The target is SH3 domain-binding glutamic acid-rich-like protein from the fish group Percomorphaceae, possibly just one domain of it.

Target sequence: MSVVVFYSSVSGSLEVKKRQERIMSVLSSKKIKYRAVDITQNPEDKDLMRKIANNPKALPPQIANESTYCGDYEAFENAIEVEQLEEFLKL

Starting binder, a nanobody (VHH): QLQLVESGGGLVQAGGSLRLSCTASGSSDFMGWFRQGPGKEREFVAVIFGNDGNTYYVDSVKGRFTISRDNAKNTLYLQMNSLKSEDTAVYYCAALRWTENGIEYYWGKGTRVTVSS

Predicted starting complex, target first:
Amino acid sequence: MSVVVFYSSVSGSLEVKKRQERIMSVLSSKKIKYRAVDITQNPEDKDLMRKIANNPKALPPQIANESTYCGDYEAFENAIEVEQLEEFLKL
Amino acid sequence: QLQLVESGGGLVQAGGSLRLSCTASGSSDFMGWFRQGPGKEREFVAVIFGNDGNTYYVDSVKGRFTISRDNAKNTLYLQMNSLKSEDTAVYYCAALRWTENGIEYYWGKGTRVTVSS
Repeated sequence: MSVVVFYSSVSGSLEVKKRQERIMSVLSSKKIKYRAVDITQNPEDKDLMRKIANNPKALPPQIANESTYCGDYEAFENAIEVEQLEEFLKL
Repeated sequence: QLQLVESGGGLVQAGGSLRLSCTASGSSDFMGWFRQGPGKEREFVAVIFGNDGNTYYVDSVKGRFTISRDNAKNTLYLQMNSLKSEDTAVYYCAALRWTENGIEYYWGKGTRVTVSS
């Protein structure tokens, strides 16, 4: 079991930065273990994110449980709103 | 440290098949195949996860290539069918380990596949 957050440490958008920080803050506050993968470090990591998301144009942040896609930021916030975060994370 | 040895490359006519193998000296979280064609950058081909066996492929090989893994032997396979000239490349085995801040890659030396018309 391993929640993975694909993110970008280099963002030209304040909104993207806030979304990534929100995801990590929520996971930390709920004591959910996760790994943060910075897709700017290796081009292979961006390719992996996009393959898992089944979307060749996917942009960070993207959330997976190892090999299984969970969703993007909107799906994450919806999961919180409907109180199904653990189901969303495949925990 | 973690060593990977590829085999099974060679010369094959278009439409033919090859099976690549890669033996690892230890375990990893997932493994994959990458390739580098003449004058091109290395590209993703396929990956298989060790825990659930999920696989992902580049679109150009879907339906033709099958990645599989024998965990008992720490061996990764790539069955390549219906080969095309654009599949000509050096094929690299990779072992991948999750780290706290990313993915650590371990690479083999590669095995050459040449597809002739």

The site spans target helix residues E44, D45, D47, L48, K51 and I52, strand residues V4, F6, Y7, R35, A36 and V37, and loop residues Y34, N42, E66 and S67. Numbering is sequential along each chain and follows no antibody scheme.

Each variant makes substitutions in the working design, the best binder so far, and is compared with it. All structures and outcomes are computed predictions, untested by experiment.

## Variant 1

What happens when the binder receives F49P/W98E?

Prediction: The pair is expected to be strongly deleterious. In the starting design, F49 rests against target S67, and W98 against target V4, R35 and E66. The variant cannot be placed reliably on the target. Lost aromatic surface is a plausible cause, as are backbone strain from proline and a new negative charge near target E66.

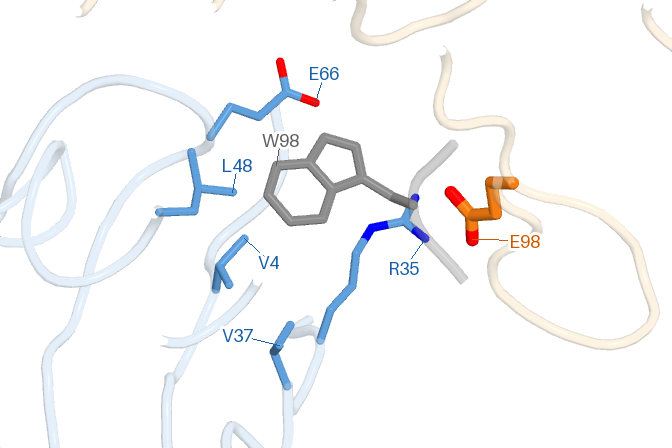
W98E is overlaid on the earlier pose near target V4, R35 and E66, with the old side chain gray, the new one orange and target residues blue. These views use one predicted model apiece and draw its polar contacts as dashes; the discussion ignores those that don't recur across predictions.

## Variant 2

How does the starting design respond to D52I/Y56F/G102D?

Prediction: It becomes far less likely to bind, by the model, and its position is uncertain. D52I and Y56F remove groups that hydrogen-bond to target S67, while G102D puts a charge where glycine grazes target A36 and V37. Either missing bonds or crowding could be responsible.

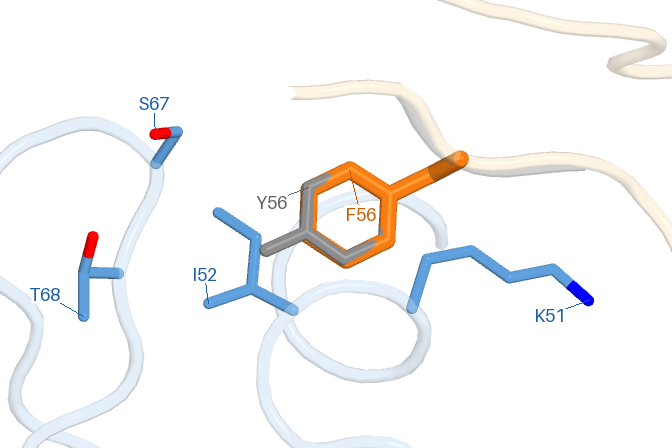
Y56F is overlaid on the earlier pose beside target K51, I52 and S67.

## Variant 3

What is the effect of F30M/F49I?

Prediction: This variant is predicted to be very harmful. F30 originally meets target L48 and F49 meets target S67, but no dependable arrangement emerges for their replacements. Both new residues are hydrophobic, which suggests that shape matters at one or both positions.

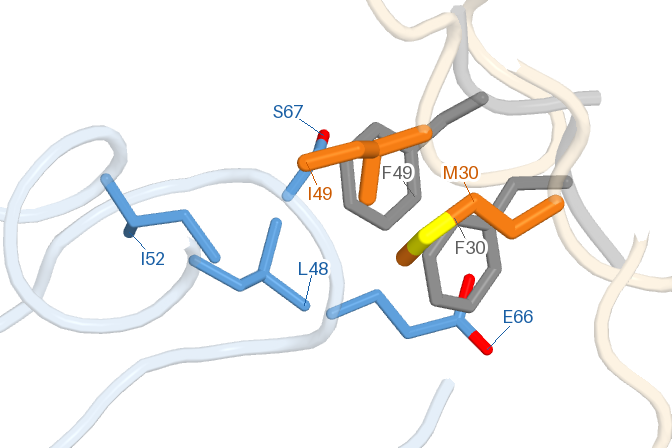
F30M/F49I is overlaid on the earlier pose near target L48 and S67.

## Variant 4

How does Y56L/T99Q fare?

Prediction: The pair is predicted to be beneficial and enters the working design. L56 keeps tyrosine's packing against target K51 and I52 but gives up its hydrogen bond to the target S67 backbone. Q99, like threonine, only brushes target R35.

Nearby, binder E100 and G102 gain backbone hydrogen bonds to the backbone of target A36. A better fit of this loop along the target strand may explain the gain, though neither substitution can be credited alone.

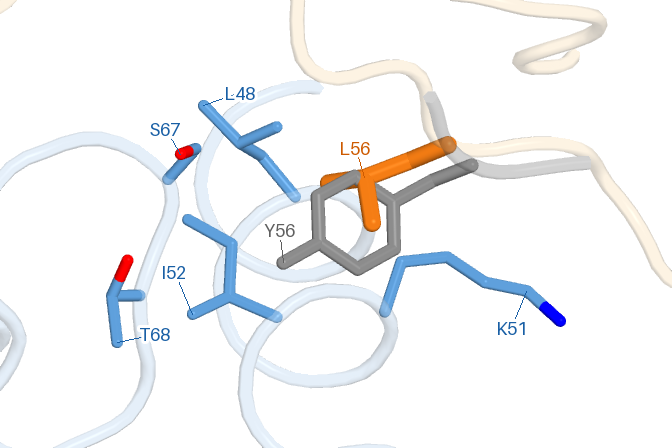
Y56L is shown with target K51, I52 and S67.

## Variant 5

What follows from adding F49A/N51F?

Prediction: Binding becomes much less likely in the model, with no trustworthy placement. Alanine removes the ring that lies against target S67, and F51 cannot reproduce the side-chain hydrogen bond from N51 to target E66. Together they may spoil the fit to this polar loop.

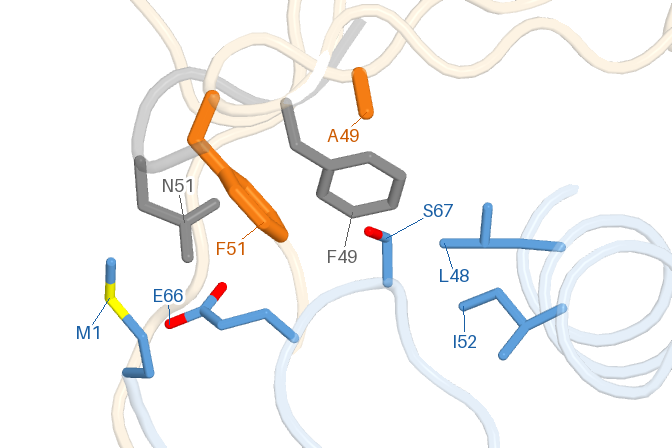
F49A/N51F appears near target I52, E66 and S67.

## Variant 6

Where does F30I/D52F/Y105M lead?

Prediction: A strongly deleterious effect is expected. In the working design, F30 contacts target L48, D52 hydrogen-bonds to target S67, and Y105 lies against target N42 and E44 while hydrogen-bonding to D45. The variant's position is unresolved, perhaps because nonpolar side chains cannot replace those bonds.

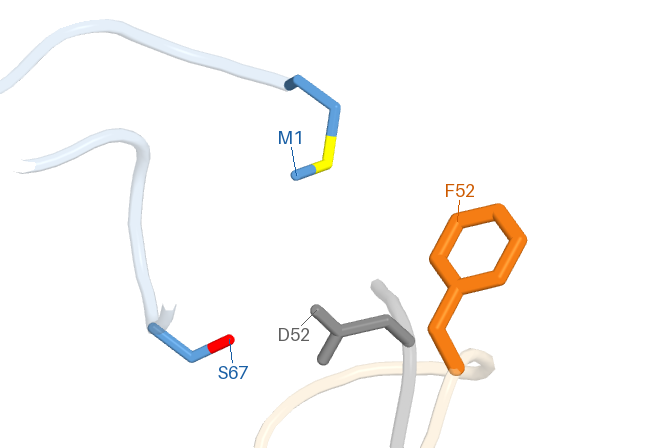
D52F is overlaid on the earlier pose beside target M1 and S67.

## Variant 7

What does G50L/N54T do?

Prediction: These substitutions are predicted to be helpful, and both are carried forward. Position 50 has no consistent target contact before or after. T54 stays against target S67 but loses the hydrogen bond that asparagine makes there. The contacts do not explain the improvement.

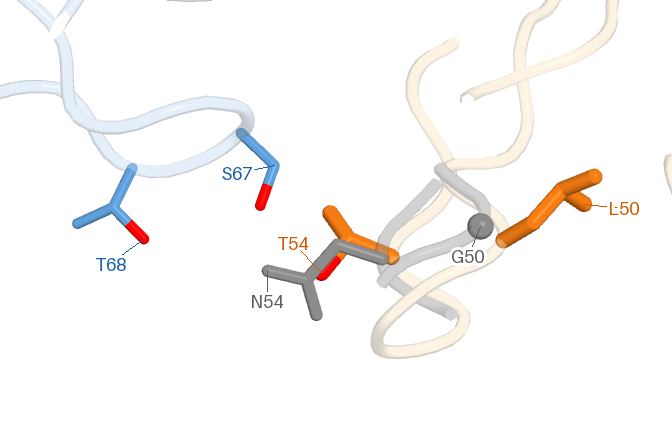
G50L/N54T is shown with target S67 and T68.

## Variant 8

How does the working design take F30N/F49Y/N51G?

Prediction: The model makes it far less likely to bind and finds no convincing placement. F30N puts a small polar group where a ring meets target L48, F49Y adds a hydroxyl near target S67, and N51G removes the amide bonded to target E66. Their separate effects are unknown, although asparagine seems a poor partner for leucine.

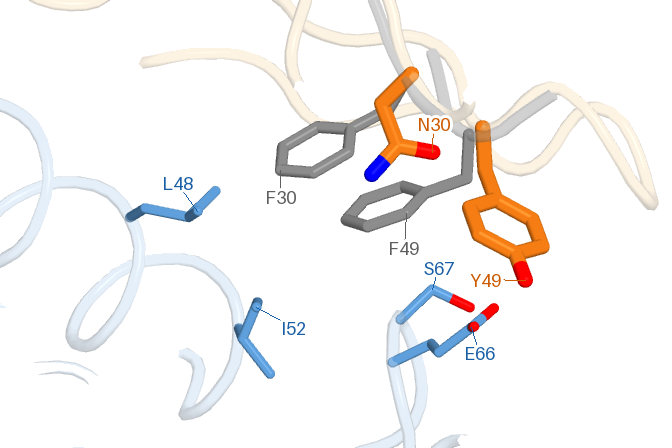
F30N/F49Y is overlaid on the earlier pose near target L48, E66 and S67.

## Variant 9

What comes of L56Y/Y105K?

Prediction: The combination is predicted to be neutral, so the working design stays. Y56 regains its hydrogen bond to the target S67 backbone. K105 replaces tyrosine's hydrogen bond to target D45 with salt bridges to target E44 and D45.

Binder W98 also gains contact with target V37, while binder W107 loses contact with target E44. Charged groups must shed water to pair up, which may be why the new salt bridges bring no net gain here.

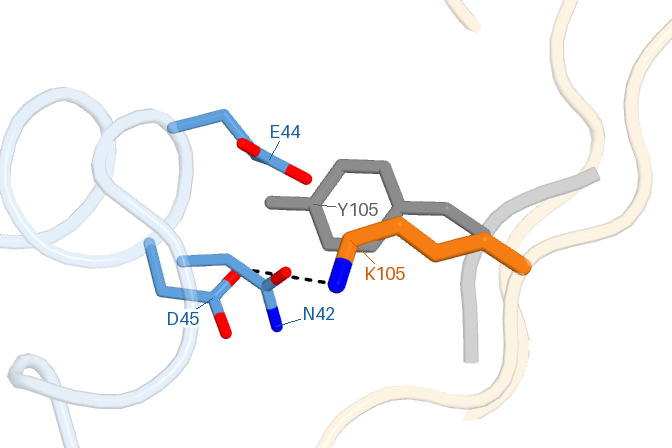
Y105K is shown beside target N42, E44 and D45.

## Variant 10

What if lysines are introduced through F49K/T54K?

Prediction: The change is expected to be very harmful. Both original residues sit against target S67, and the variant has no reliable position. Although acidic target E66 is close, long, charged side chains may be unable to reproduce that packing.

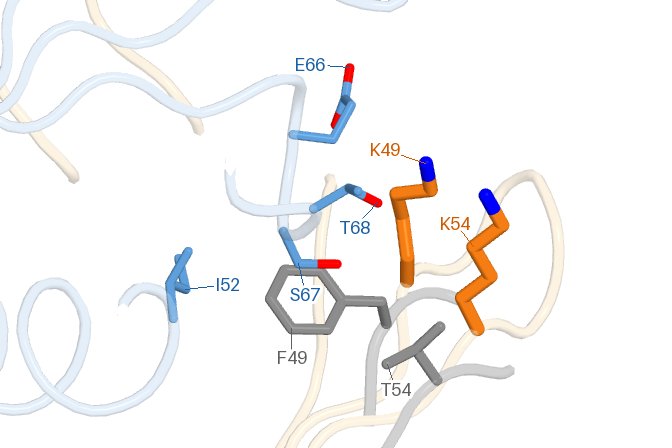
F49K/T54K appears with target E66, S67 and T68.

## Variant 11

How much difference does D52E/I103L make?

Prediction: It is predicted to be strongly deleterious. E52 retains the hydrogen bond to target S67, but its longer side chain brings negative charge close to target E66, which loses its bond to binder N51. Whereas I103 sits against target V37, L103 only skims target N42, D45 and L48. Repulsion and lost packing could each contribute, even though both substitutions are chemically conservative.

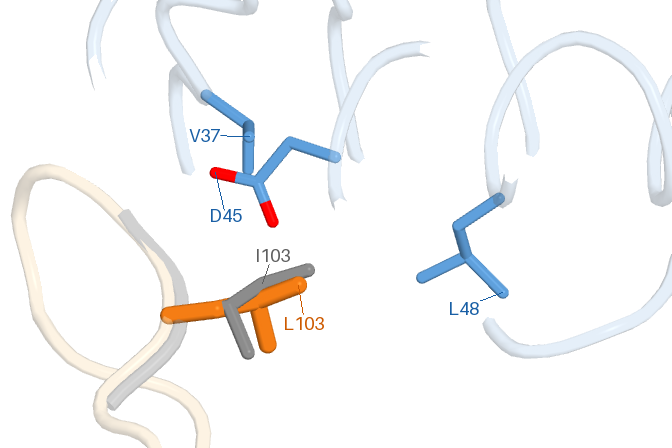
I103L is shown among target V37, D45 and L48.

## Variant 12

What is the result of D52N/L56Y/Q99T?

Prediction: This variant is less likely to bind, by the model. N52 still hydrogen-bonds to target S67, Y56 adds a bond to that residue's backbone, and T99 gains a backbone hydrogen bond to target R35. However, binder E100 loses its backbone pairing with target A36. That loss, or removing the charge at position 52, may outweigh the new bonds.

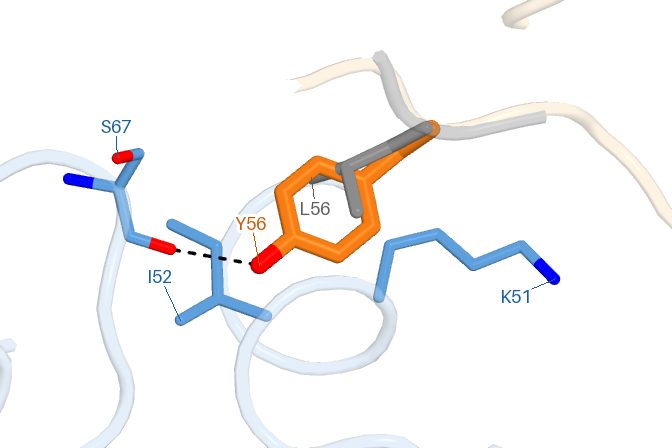
L56Y is shown beside target K51, I52 and S67.

## Variant 13

How does F49Y/D52N/I103L compare with the working design?

Prediction: A very harmful effect is expected, and the model cannot settle on a placement. F49 and D52 normally meet target S67, while I103 meets target V37. Small changes against both the loop and the strand may add up, but no single cause is isolated.

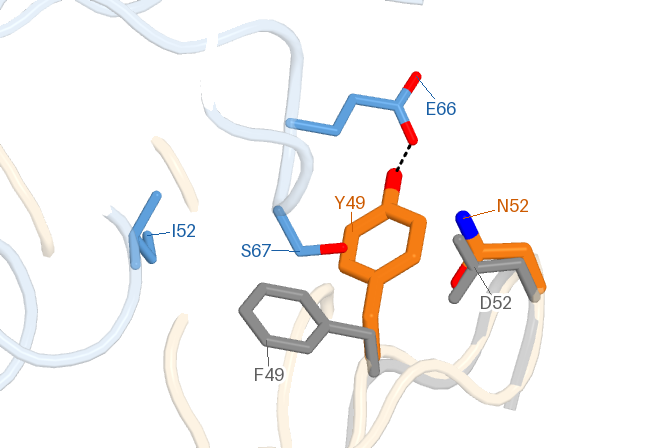
F49Y/D52N appears near target I52, E66 and S67.

## Variant 14

What happens with D52N/L56Y when Q99 is left in place?

Prediction: The pair is predicted to be deleterious. N52 keeps the hydrogen bond to target S67, and Y56 preserves packing with target K51 and I52 while bonding to the S67 backbone. These contacts do not account for the decline. Since L56Y is part of neutral variant 9, suspicion falls on D52N, although Y105K could be masking a cost there.

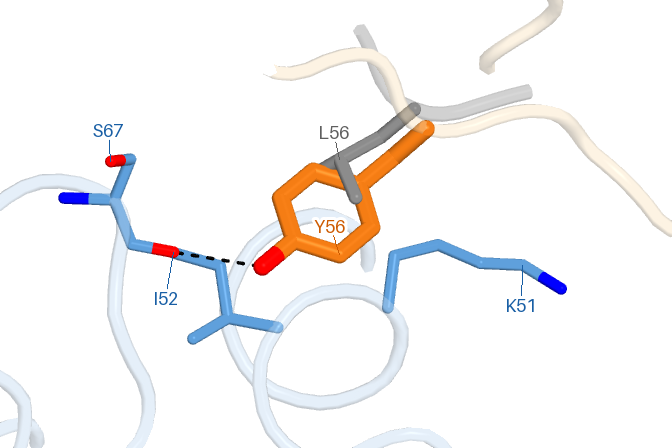
L56Y is drawn with target K51, I52 and S67.

## Variant 15

What does T54N/Q99T/Y105R bring?

Prediction: The set is predicted to be harmful. N54 recovers its hydrogen bond to target S67, and position 99 remains in marginal contact with target R35. R105 forms a salt bridge with target D45 and leans on N42, but lacks tyrosine's packing against target E44. That shift may matter, as may reversing substitutions from earlier improvements.

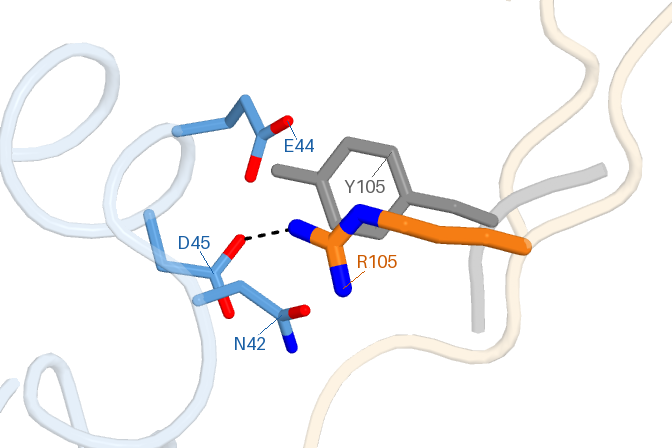
Y105R is shown with target N42, E44 and D45.

## Variant 16

How does the binder fare with L96M/N101W/Y105K?

Prediction: It is more likely to bind, by the model, and becomes the working design. Where N101 hardly reaches target A36, W101 lies against both Y7 and A36 of the target. K105 keeps tyrosine's packing with target E44 and forms salt bridges to E44 and D45. Neither L96 nor M96 makes a lasting target contact.

Binder W98 gains packing with target F6 and V37, while target E44 loses its salt bridge to binder R42 and its contact with binder W107. Broader coverage of the strands and a charge suited to the acidic helix plausibly help, but the credit belongs to the whole set.

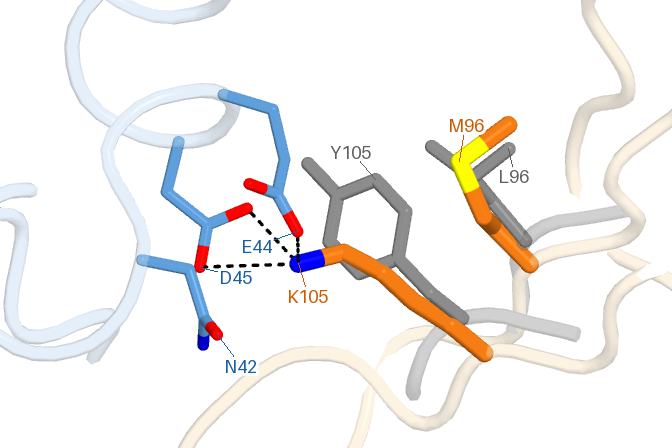
L96M/Y105K appears with target N42, E44 and D45.

## Variant 17

What is the effect of N51G/L56Y in this background?

Prediction: The pair is predicted to be harmless but no improvement, so it is not kept. G51 loses asparagine's hydrogen bond to target E66. Y56 holds the contact with target K51 and adds target I52 and a bond to the S67 backbone. Binder F49 picks up target L48, while binder W98 loses target F6 and V37. Gains and losses may roughly cancel.

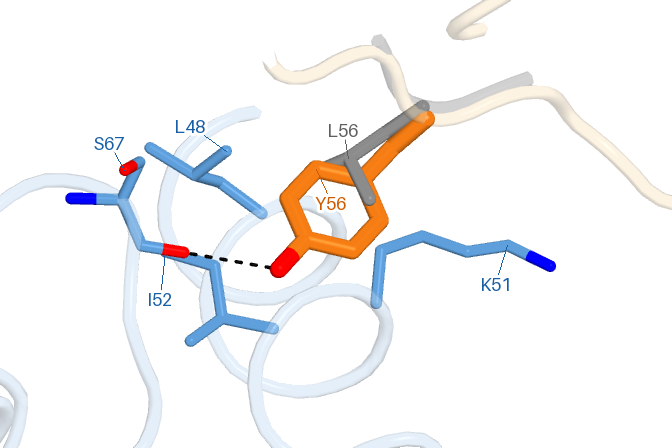
L56Y is shown among target L48, K51, I52 and S67.

## Variant 18

What follows from W98L/Q99T?

Prediction: A strongly deleterious effect is expected, with no credible placement. W98 spans target V4, F6, R35, V37, L48 and E66, whereas Q99 only grazes target R35 and A36. Leucine's inability to cover so much surface is the likelier cause, though it is not tested alone.

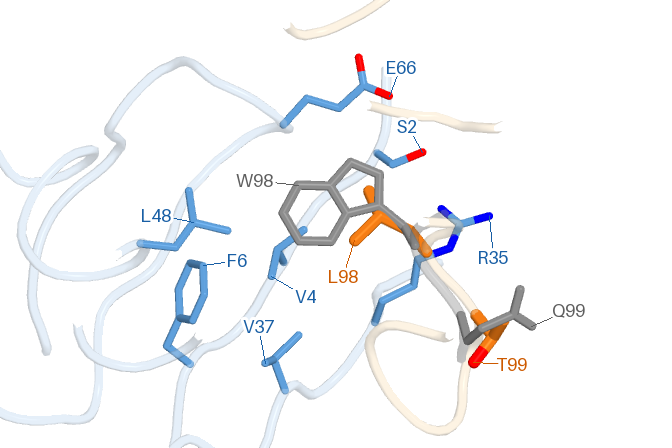
W98L/Q99T is overlaid on the earlier pose near target V4, F6, R35 and V37.

## Variant 19

Where does N51S/W98F/K105Y leave the binder?

Prediction: It is far less likely to bind, by the model. S51 preserves the hydrogen bond to target E66. F98 still meets target V4, R35 and E66, but no longer F6, V37 or L48. Y105 trades the salt bridges for a hydrogen bond to target D45, as binder R42 and W107 return to target E44.

Binder E100 and G102 also lose their backbone bonds to target A36. The smaller ring at position 98 may support this loop less well, although the other substitutions could contribute.

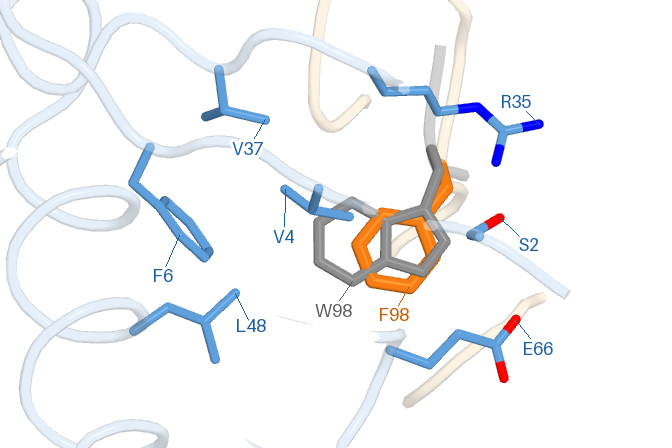
W98F is shown among target V4, F6, R35, V37, L48 and E66.

## The final design and what the target wants

The best design overall is variant 16, which carries G50L/N54T/Y56L/L96M/T99Q/N101W/Y105K. It is predicted to be far more likely to bind than the starting design, and its interface is modelled with moderate confidence.

Final sequence: QLQLVESGGGLVQAGGSLRLSCTASGSSDFMGWFRQGPGKEREFVAVIFLNDGTTLYVDSVKGRFTISRDNAKNTLYLQMNSLKSEDTAVYYCAAMRWQEWGIEKYWGKGTRVTVSS

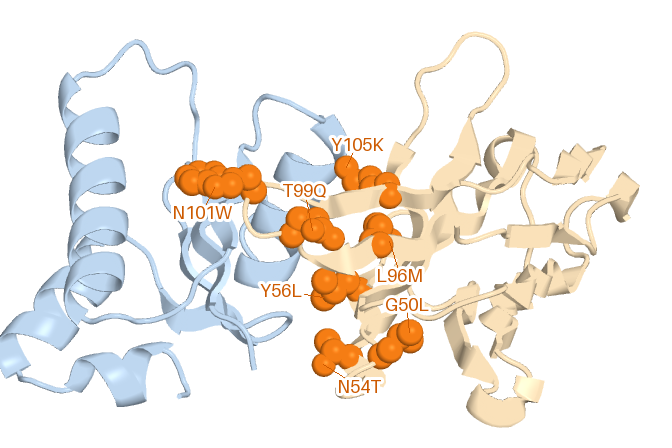
The whole final complex is shown with the target pale blue, the binder pale orange and side chains that differ from the start as orange spheres.

Because every variant combines substitutions, preferences at single positions are inferences. Along the target strands, the predictions favor broad hydrophobic coverage: binder W98 reaching from target V4 and F6 across to L48, binder W101 on target Y7 and A36, and binder I103 on target V37. The backbones of binder E100 and G102 pair with target A36.

Along the helix, they favor packing combined with complementary charges. Binder F30 meets target L48, and binder F34 meets target E44. Binder K105 pairs with target E44 and D45, though tyrosine is also workable there. Target K51 is surrounded by binder F44 and L56, with a backbone hydrogen bond from binder Y57 and a salt bridge from binder D59.

At target S67, they favor phenylalanine at binder position 49, the short acidic D52 and the compact T54. The bond from binder N51 to target E66 appears dispensable in at least one combination.

The predictions argue against replacing binder F30 or F49, shrinking W98, reshaping I103, or extending negative charge toward target E66. They also give little reason to chase extra hydrogen bonds to target S67, since no variant that restores one improves on the working design.